# Reading an interface: a minibinder against a Pseudomonas ACT domain-containing protein

The target, an ACT domain-containing protein from Pseudomonas (possibly a single domain of it): MPMLEAVPALPRRADVWNASNALVTVRYRIQAQAQPALMCQVLNLFALQYLIPGQINMVRHGDDLHIEVDVDAVSAHRAEVIGEKMRNLIDVDTVALETLTSALPIEQPAARAMA

The starting design, a minibinder of 94 residues: GLVRVEDADGNYEEYEQEDFSFESGYDEYPSQDPEFVLTFDYTLPGRSASSPVRLRFDAGLGELTVASDVSDADRARARAIAKEAYRAVRRRRQ

A model of the two together, with the target as the first chain:
């Protein structure tokens, strides 16, 4: 029985974990070229991170796409890593991240505080 | 022709289209081949001509990454230049 392997969640000070692991809702605002695969490429970035966007919106204006994606329960650091991967997509022009205040669904202080 | 790319400071640079030849013979949008990677070199303004920056394009994922170890500013600039060059070639072939 290898319970020692479960221990490697290295004992971290709870206050350090709570401060660095705070989860937020992030809104990505993406301006991109209107190409057939672009939205799939964007969504794949979330799938690879095992994240399911809470809201997705796309509006096309001629040869441009404006895409908005909301993702819950993600750290600011992880959200920025994903944003940088979006900037690597060849048809993405800009990506802006907005951290929304504590999400509407956060009515369990324990869920956020356990962070 | 020339391909014009504008950097974050509002300056622009123009490059000959031949400087961005995508591995010669690439004539169509990447297909459903299992994996398609382009690698090309170019020289960023302000760097030694003998120190080109390499980029890698994964056509299956639509990702362009800078393979050279450069500053964040140079990475963003190289990425922007390569994106515009790729988009320009694509427009001419469509």
């Amino acid at each position: 029985m290898p319970m020692l392997e479960a221990v490697p969640a290295l004992p971290r000070r709870a206050d350090v974990w709570n401060a660095s692991n705070a989860l937020v809702t992030v809104r990505y605002r993406i301006q991109a070229q209107a190409q057939p695969a672009l939205m799939c490429q964007v969504l794949n970035l979330f799938a690879l991170q095992y994240l399911i966007p809470g809201q997705i919106n796309m509006v096309r204006h001629g040869d441009d796409l404006h895409i908005e994606v909301d993702v819950d329960a993600v750290s600011a650091h992880r959200a920025e890593v994903i944003g940088e991967k979006m900037r690597n997509l060849i048809d993405v022009d800009t990506v802006a991240l907005e951290t929304l205040t504590s999400a509407l669904p956060i009515e369990q202080p324990a869920a956020r505080a356990m962070a | 022709g020339l391909v014009r790319v504008e950097d974050a400071d509002g300056n622009y640079e123009e490059y000959e289209q031949e400087d961005f030849s995508f591995e010669s013979g690439y004539d169509e949008y990447p297909s459903q081949d299992p994996e398609f990677v382009l690698t090309f070199d170019y020289t960023l303004p302000g760097r030694s001509a003998s120190s080109p920056v390499r980029l890698r394009f994964d056509a299956g994922l639509g990702e362009l990454t800078v393979a050279s170890d450069v500053s964040d500013a140079d990475r963003a600039r190289a990425r922007a230049i390569a994106k515009e060059a790729y988009r320009a070639v694509r427009r001419r072939r469509q």

The site centres on target Glu84, Arg87 and Asn88 in a helix, the loop from Leu89 to Val92, and Asp93 in the strand beyond, with Gln33 and Gln35 also taking part. The binder's fifth strand makes backbone-to-backbone hydrogen bonds here, from Gly62 to target Ile90 and from Leu64 to target Asn88. Its fourth strand supplies Phe57, and its second helix presents Arg79, Lys83, Tyr86, Arg87 and Arg90. Note that each chain has an Arg87.

All structures and binding effects here come from computation, not measurement. Each candidate is made from the best design so far, the template, and replaces it only by doing better.

## 1. Arg79Asp

What happens if binder Arg79 becomes aspartate?

Prediction: The modelled interaction gets far weaker. The arginine forms a salt bridge with target Glu84, lies against target Arg87 and hydrogen-bonds to target Asn88. With aspartate, the binder cannot be placed reliably. A short, negative side chain probably lacks the reach for these partners and may repel Glu84.

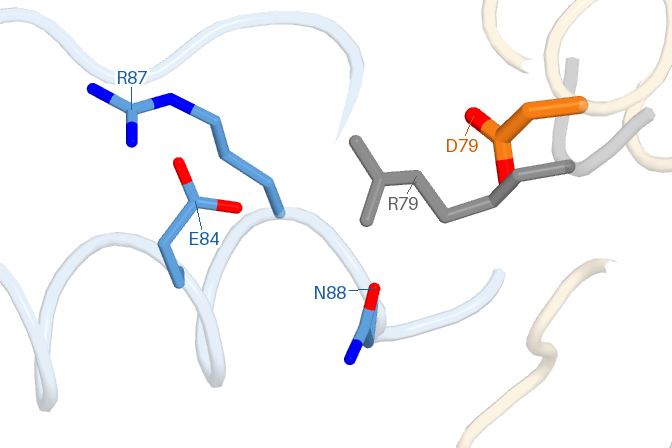
Arg79Asp beside target Glu84, Arg87 and Asn88, with the old side chain gray, the new one orange and target residues blue. Only one of the repeated predictions is pictured each time, with dashes for its possible hydrogen bonds; a bond that most other predictions lack is treated as absent in the text.

## 2. Arg90Leu

Further along the binder helix, how does Arg90Leu fare?

Prediction: It weakens the modelled interaction. Arg90 rests against target Gln35 and pairs with target Asp91, whereas leucine keeps no lasting contact. Binder Arg87 also loses its salt bridge to Asp91, so the likely cost is leaving that carboxylate without either positive partner.

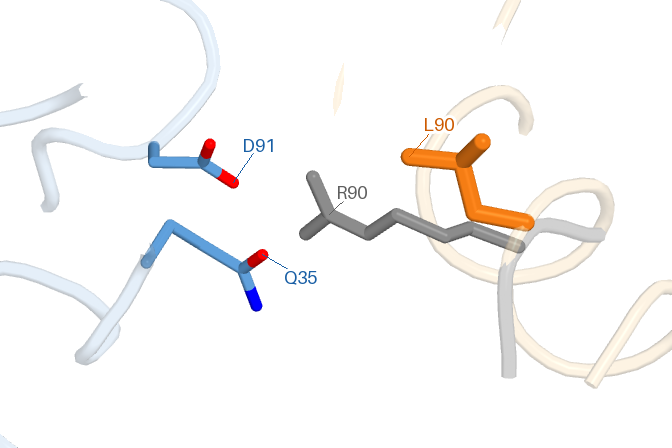
Arg90Leu near target Gln35 and Asp91.

## 3. Lys83Glu

What follows from the charge reversal Lys83Glu?

Prediction: A much weaker modelled interaction. Binder Lys83 touches target Ile90 and donates hydrogen bonds to the backbone of target Arg87, Leu89 and Val92. Backbone carbonyl oxygens suit an ammonium group, but a carboxylate has no hydrogen to offer them, which may be why this candidate finds no dependable placement.

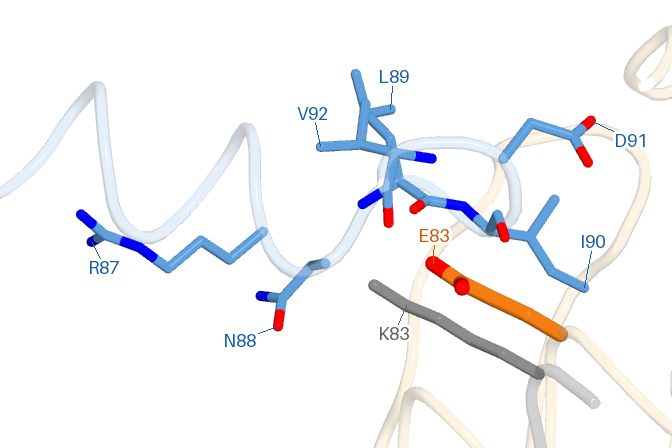
Lys83Glu overlaid on the template's pose, with target Arg87 through Val92.

## 4. Arg79Trp, Lys83Phe, Tyr86Trp, Arg90Tyr

Suppose the binder helix takes Arg79Trp, Lys83Phe, Tyr86Trp and Arg90Tyr together. What does an aromatic face do?

Prediction: The modelled interaction weakens greatly, and no clear arrangement of the chains emerges. The positive groups serving target Glu84, Asp91 and the loop backbone are removed, while the ring against target Ile90 grows. Lost polar pairing is a plausible cause, though no single substitution can be blamed.

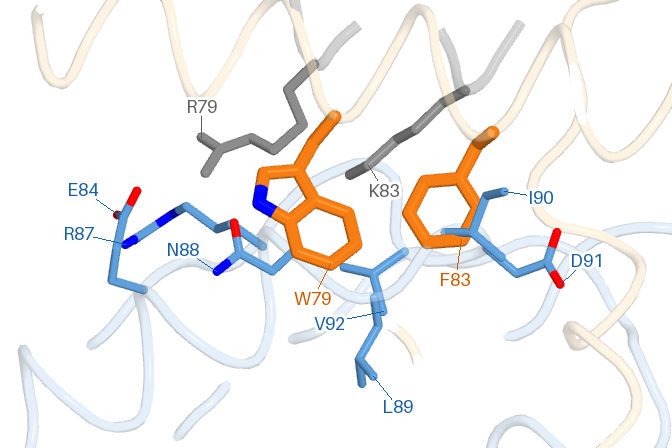
Lys83Phe and Arg79Trp on the template's pose, with target Glu84 and Arg87 through Val92.

## 5. Phe57Leu

On the binder's fourth strand, what does Phe57Leu do?

Prediction: The modelled interaction gets far stronger, and this candidate becomes the template. Both side chains sit against target Ile90, but binder Leu61, in the nearby loop, now gains a backbone hydrogen bond to target Gln41. The smaller leucine may preserve the hydrophobic contact while letting that loop settle closer.

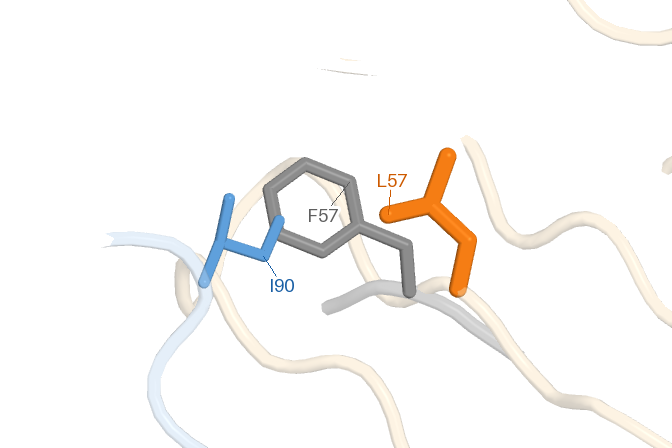
Phe57Leu beside target Ile90.

## 6. Glu63Pro, Arg79Tyr, Lys83His, Arg90Glu

With Leu57 in place, what comes of Glu63Pro, Arg79Tyr, Lys83His and Arg90Glu?

Prediction: Together they make the modelled interaction far weaker, leaving the binder's position uncertain. Binder Glu63 only grazes the target, but the other three carry hydrogen bonds or salt bridges. Proline could disturb the strand, and glutamate could repel target Asp91; these effects cannot be separated here.

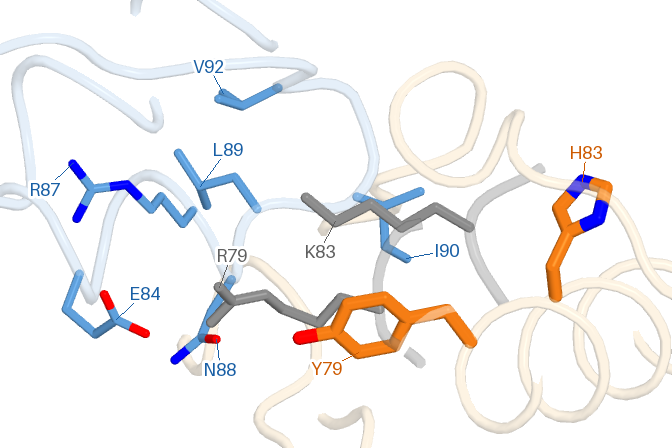
Lys83His and Arg79Tyr on the template's pose, with target residues including Glu84, Asn88 and Ile90.

## 7. Thr65Val

Thr65Val exchanges a hydroxyl for a methyl on the binder's fifth strand. Which way does it go?

Prediction: The modelled interaction becomes much weaker. Threonine leans on target Asn88, while valine holds no consistent contact. Binder Leu64 gains backbone hydrogen bonding to Asn88 relative to the template, but binder Arg79 comes close to the like charge of target Arg87. Repulsion may contribute, although these changes hardly explain so large a loss.

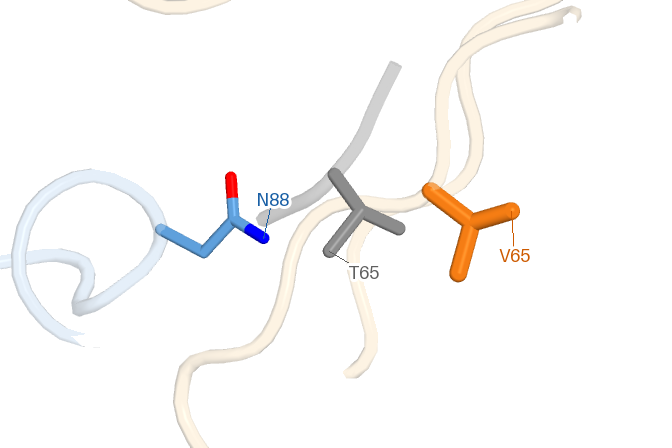
Thr65Val next to target Asn88.

## 8. Arg79Thr

How does a small, neutral side chain serve the binder, as in Arg79Thr?

Prediction: The result is a far weaker modelled interaction. Threonine merely brushes target Arg87, and the bonds to target Glu84 and Asn88 disappear. The binder shifts, and its Leu61 loses the hydrogen bond to target Gln41. This suggests that aspartate's trouble here goes beyond its negative charge.

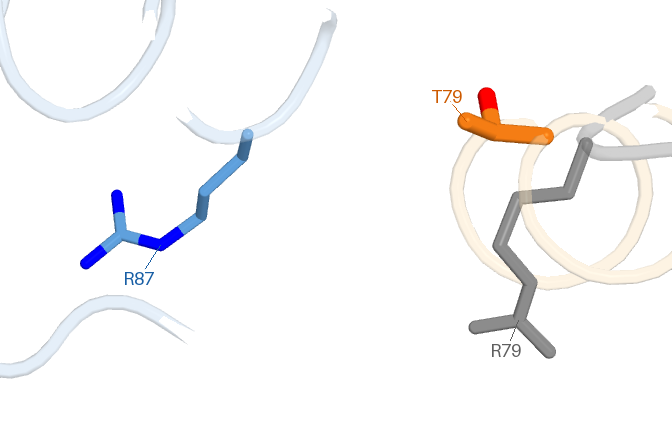
Arg79Thr near target Arg87, with the old binder laid onto the new pose.

## 9. Arg79Asn

Asparagine can both donate and accept hydrogen bonds. What does Arg79Asn give?

Prediction: It sharply weakens the modelled interaction, and the complex has no trustworthy geometry. An amide cannot form the salt bridge to target Glu84. Aspartate, threonine and asparagine all lack both arginine's length and its positive charge, so either property, or both, may matter.

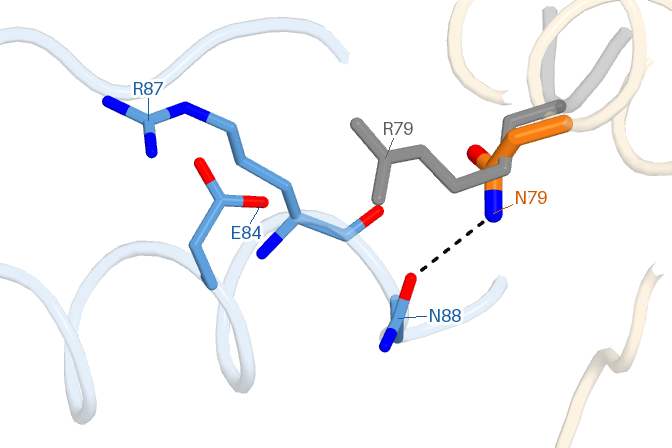
Arg79Asn with target Glu84, Arg87 and Asn88.

## 10. Glu63Thr, Lys83Arg, Tyr86Phe, Arg90His

What about Glu63Thr, Lys83Arg, Tyr86Phe and Arg90His in combination?

Prediction: The modelled interaction is far weaker, with no reliable docking. Binder position 83 stays positive and 86 stays aromatic, yet arginine may fit the target loop differently from lysine. Histidine, usually neutral, is also unlikely to replace the salt bridge to target Asp91. Which change dominates is unresolved.

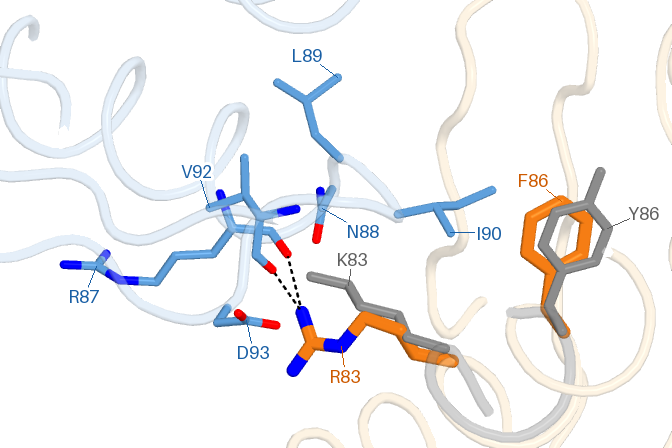
Lys83Arg and Tyr86Phe with target Arg87 through Ile90, Val92 and Asp93.

## 11. Glu63Arg

What is the effect of reversing a charge on the binder strand with Glu63Arg?

Prediction: The modelled interaction gets weaker. Glutamate skims target Asn88, Leu89 and Ile90, and arginine only skims Asn88 and Ile90, finding no acidic partner. The hydrogen bond from binder Leu61 to target Gln41 is lost, so the cost may be indirect.

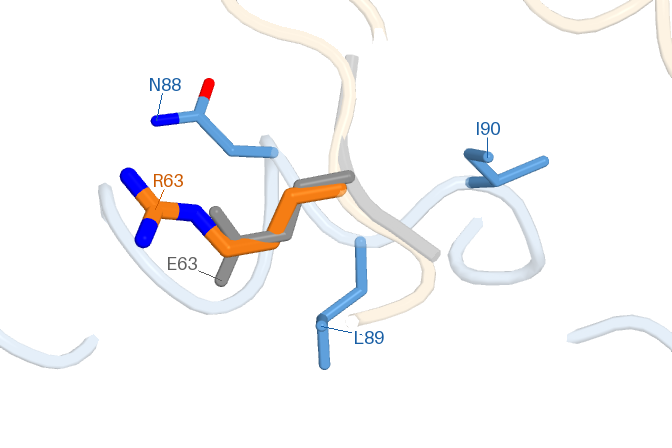
Glu63Arg alongside target Asn88, Leu89 and Ile90.

## 12. Gly62Phe, Glu63Phe, Arg87Tyr, Arg90His

How does the binder respond to Gly62Phe, Glu63Phe, Arg87Tyr and Arg90His?

Prediction: Its modelled interaction weakens greatly, and its placement becomes doubtful. In the template, binder Arg87 contacts target Gln33 and Ile90 and forms salt bridges with Asp91 and Asp93. Replacing it along with Arg90 strips those acids of their partners. Phenylalanine at 62 might also crowd the backbone pairing with Ile90, but none of these effects is isolated.

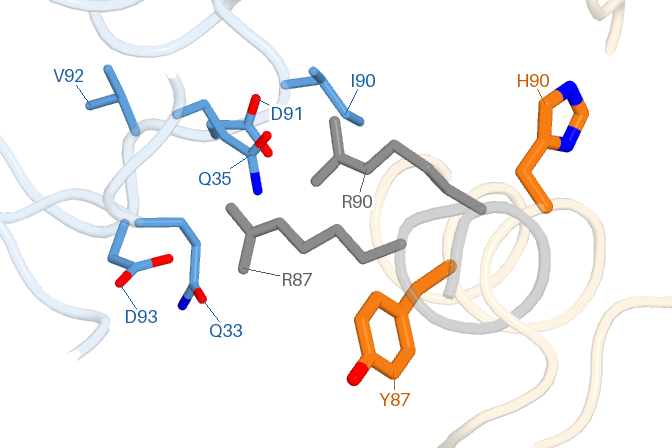
Arg87Tyr and Arg90His with target Gln33, Gln35 and Ile90 through Asp93.

## 13. Gly62Lys, Thr65Ser, Arg79His, Lys83Leu

Where do Gly62Lys, Thr65Ser, Arg79His and Lys83Leu lead?

Prediction: To a much weaker modelled interaction, without a well-defined complex. Leucine's side chain cannot make lysine's hydrogen bonds to the target backbone, and histidine has less reach toward target Glu84 than arginine. The strand substitutions, facing target Ile90 and Asn88, may share the responsibility.

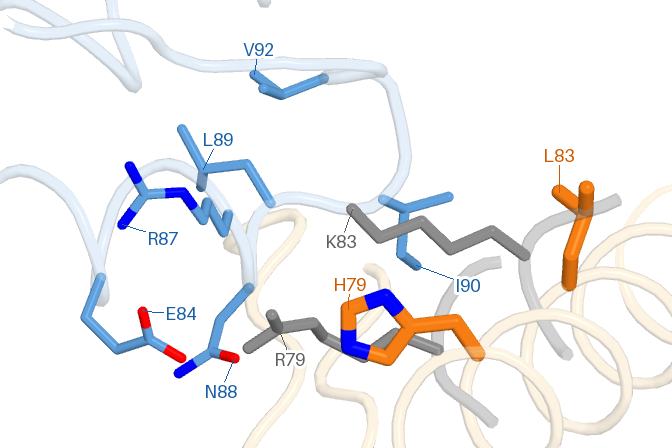
Lys83Leu and Arg79His on the template's pose, with target residues including Glu84, Leu89 and Val92.

## 14. Ser21Asp, Gly25Ala, Pro30Leu, Leu38Ala

What do Ser21Asp, Gly25Ala, Pro30Leu and Leu38Ala do to the design?

Prediction: The modelled interaction gets stronger, and all four pass into the template. Binder position 21 lies in a loop, 25 and 30 in the first helix, and 38 in the third strand. None has a persistent target contact before or after, and binder Thr65 even loses its packing against target Asn88, so the contacts do not explain the gain. Alanine and leucine suit helices better than glycine and proline, which might help the fold, but the credit belongs to the group.

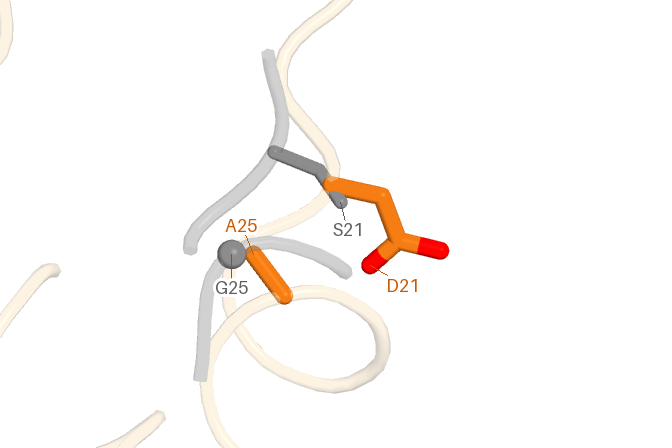
Ser21Asp and Gly25Ala, with no target residue near enough to be drawn.

## 15. Leu61Ser, Thr65Tyr, Arg79Trp, Arg90Gly

On this template, how do Leu61Ser, Thr65Tyr, Arg79Trp and Arg90Gly fare?

Prediction: They leave the modelled interaction far weaker and the binding geometry unsettled. Both replaced arginines form salt bridges in the template, with target Glu84 and Asp91, and neither tryptophan nor glycine can do so. Added bulk near target Asn88 and the altered loop near target Gln41 could also contribute.

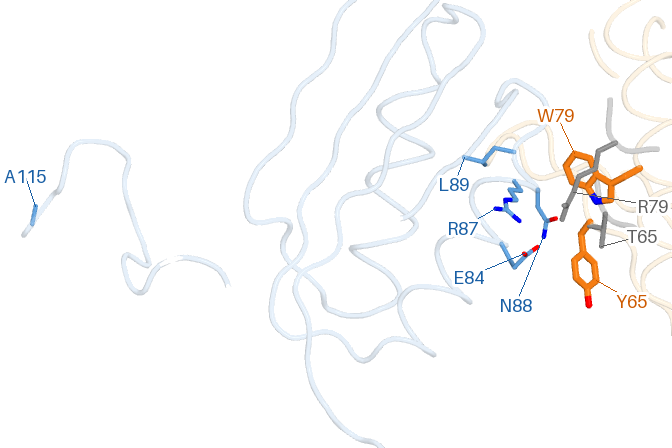
Arg79Trp and Thr65Tyr with target Glu84, Arg87, Asn88, Leu89 and Ala115.

## 16. Leu61Gly, Glu63Arg, Arg87Glu, Arg90Asn

And if the binder takes Leu61Gly, Glu63Arg, Arg87Glu and Arg90Asn?

Prediction: A large weakening of the modelled interaction follows, with no convincing placement. Target Asp91 and Asp93 would face a glutamate and a neutral amide in place of arginines, making repulsion a reasonable suspect. Glu63Arg is unfavorable alone on the earlier template, and glycine may loosen the loop that meets target Gln41.

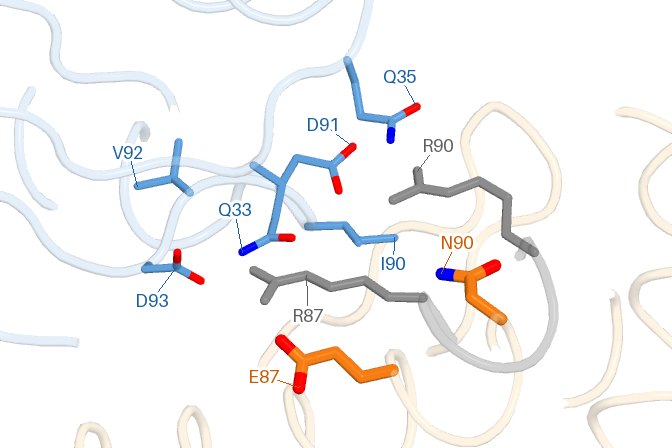
Arg87Glu and Arg90Asn on the template's pose, with target Gln33, Gln35 and Ile90 through Asp93.

## 17. Leu64Ala

What happens when Leu64Ala shortens a side chain on the binder's fifth strand?

Prediction: The modelled interaction weakens. Alanine keeps the backbone hydrogen bond to target Asn88, and binder Thr65 regains its packing there, so the contacts offer no clear cause. Perhaps leucine helps support the strand within the binder's own fold.

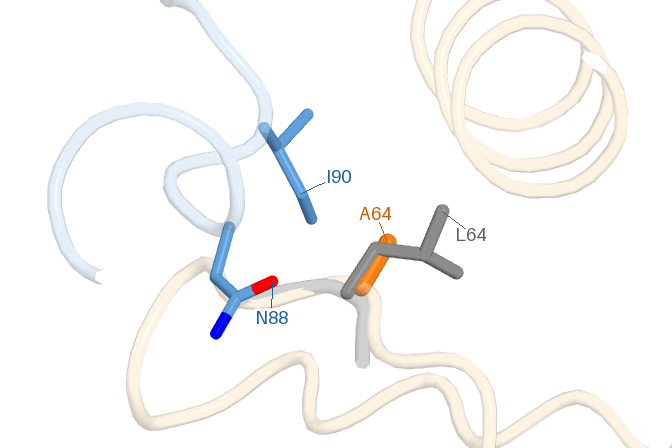
Leu64Ala near target Asn88 and Ile90.

## 18. Leu57Tyr

How does Leu57Tyr, which brings a ring and a hydroxyl, compare with the template?

Prediction: Its modelled interaction is far weaker. Tyrosine still lies against target Ile90, and binder Thr65 again rests on target Asn88, so no missing contact accounts for it. Leucine outperforms both phenylalanine and tyrosine here, suggesting that this spot suits a smaller aliphatic side chain better than a ring.

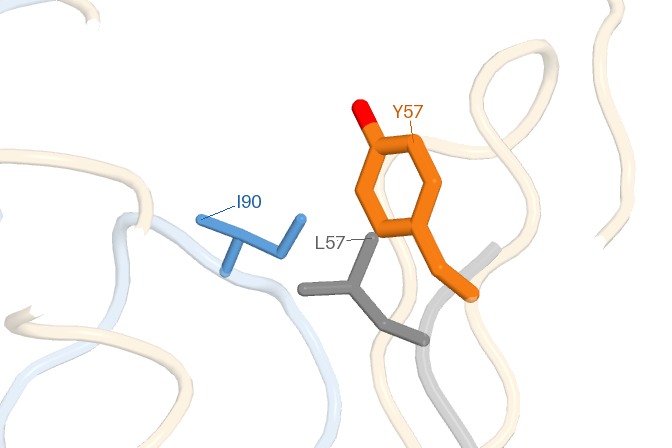
Leu57Tyr beside target Ile90.

## What this target wants from a binder

The best design is candidate 14, carrying Phe57Leu together with Ser21Asp, Gly25Ala, Pro30Leu and Leu38Ala. Its modelled interaction is far stronger than the starting design's, and its interface is predicted with confidence.

Its sequence: GLVRVEDADGNYEEYEQEDFDFESAYDEYLSQDPEFVATFDYTLPGRSASSPVRLRLDAGLGELTVASDVSDADRARARAIAKEAYRAVRRRRQ

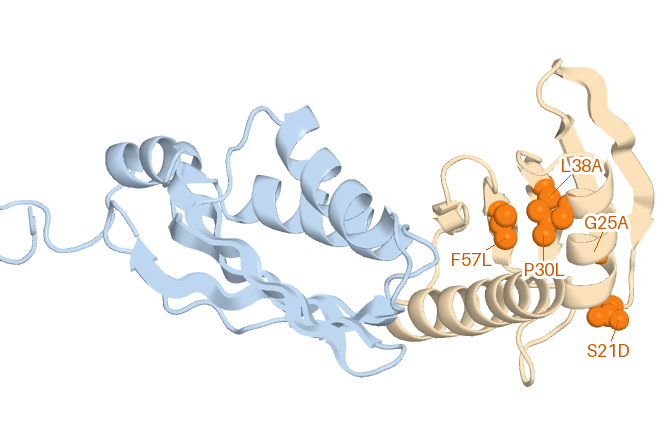
The whole final complex, with the target pale blue, the binder pale orange and side chains that differ from the start as orange spheres.

The predictions favor long, positive side chains along the binder's second helix. Arg79 pairs with target Glu84, Lys83 hydrogen-bonds to the backbone of target Arg87, Leu89 and Val92, binder Arg87 bridges target Asp91 and Asp93, and Arg90 also engages Asp91. Single substitutions support the choices at 79, 83 and 90, while 87 is only tested in combinations.

Around target Ile90, they favor leucine at binder position 57, with Tyr86 retained as a further packing partner. Backbone hydrogen bonds complete the interface, from binder Leu61, Gly62 and Leu64 to target Gln41, Ile90 and Asn88 respectively. On the fifth strand, Glu63, Leu64 and Thr65 each do better than the replacement tried alone.

The predictions argue against short or acidic replacements for the helix's positive residues, a wholesale aromatic helix face, and a ring at position 57. They also favor looking beyond the interface, since a group of substitutions with no lasting target contact can still strengthen the modelled interaction.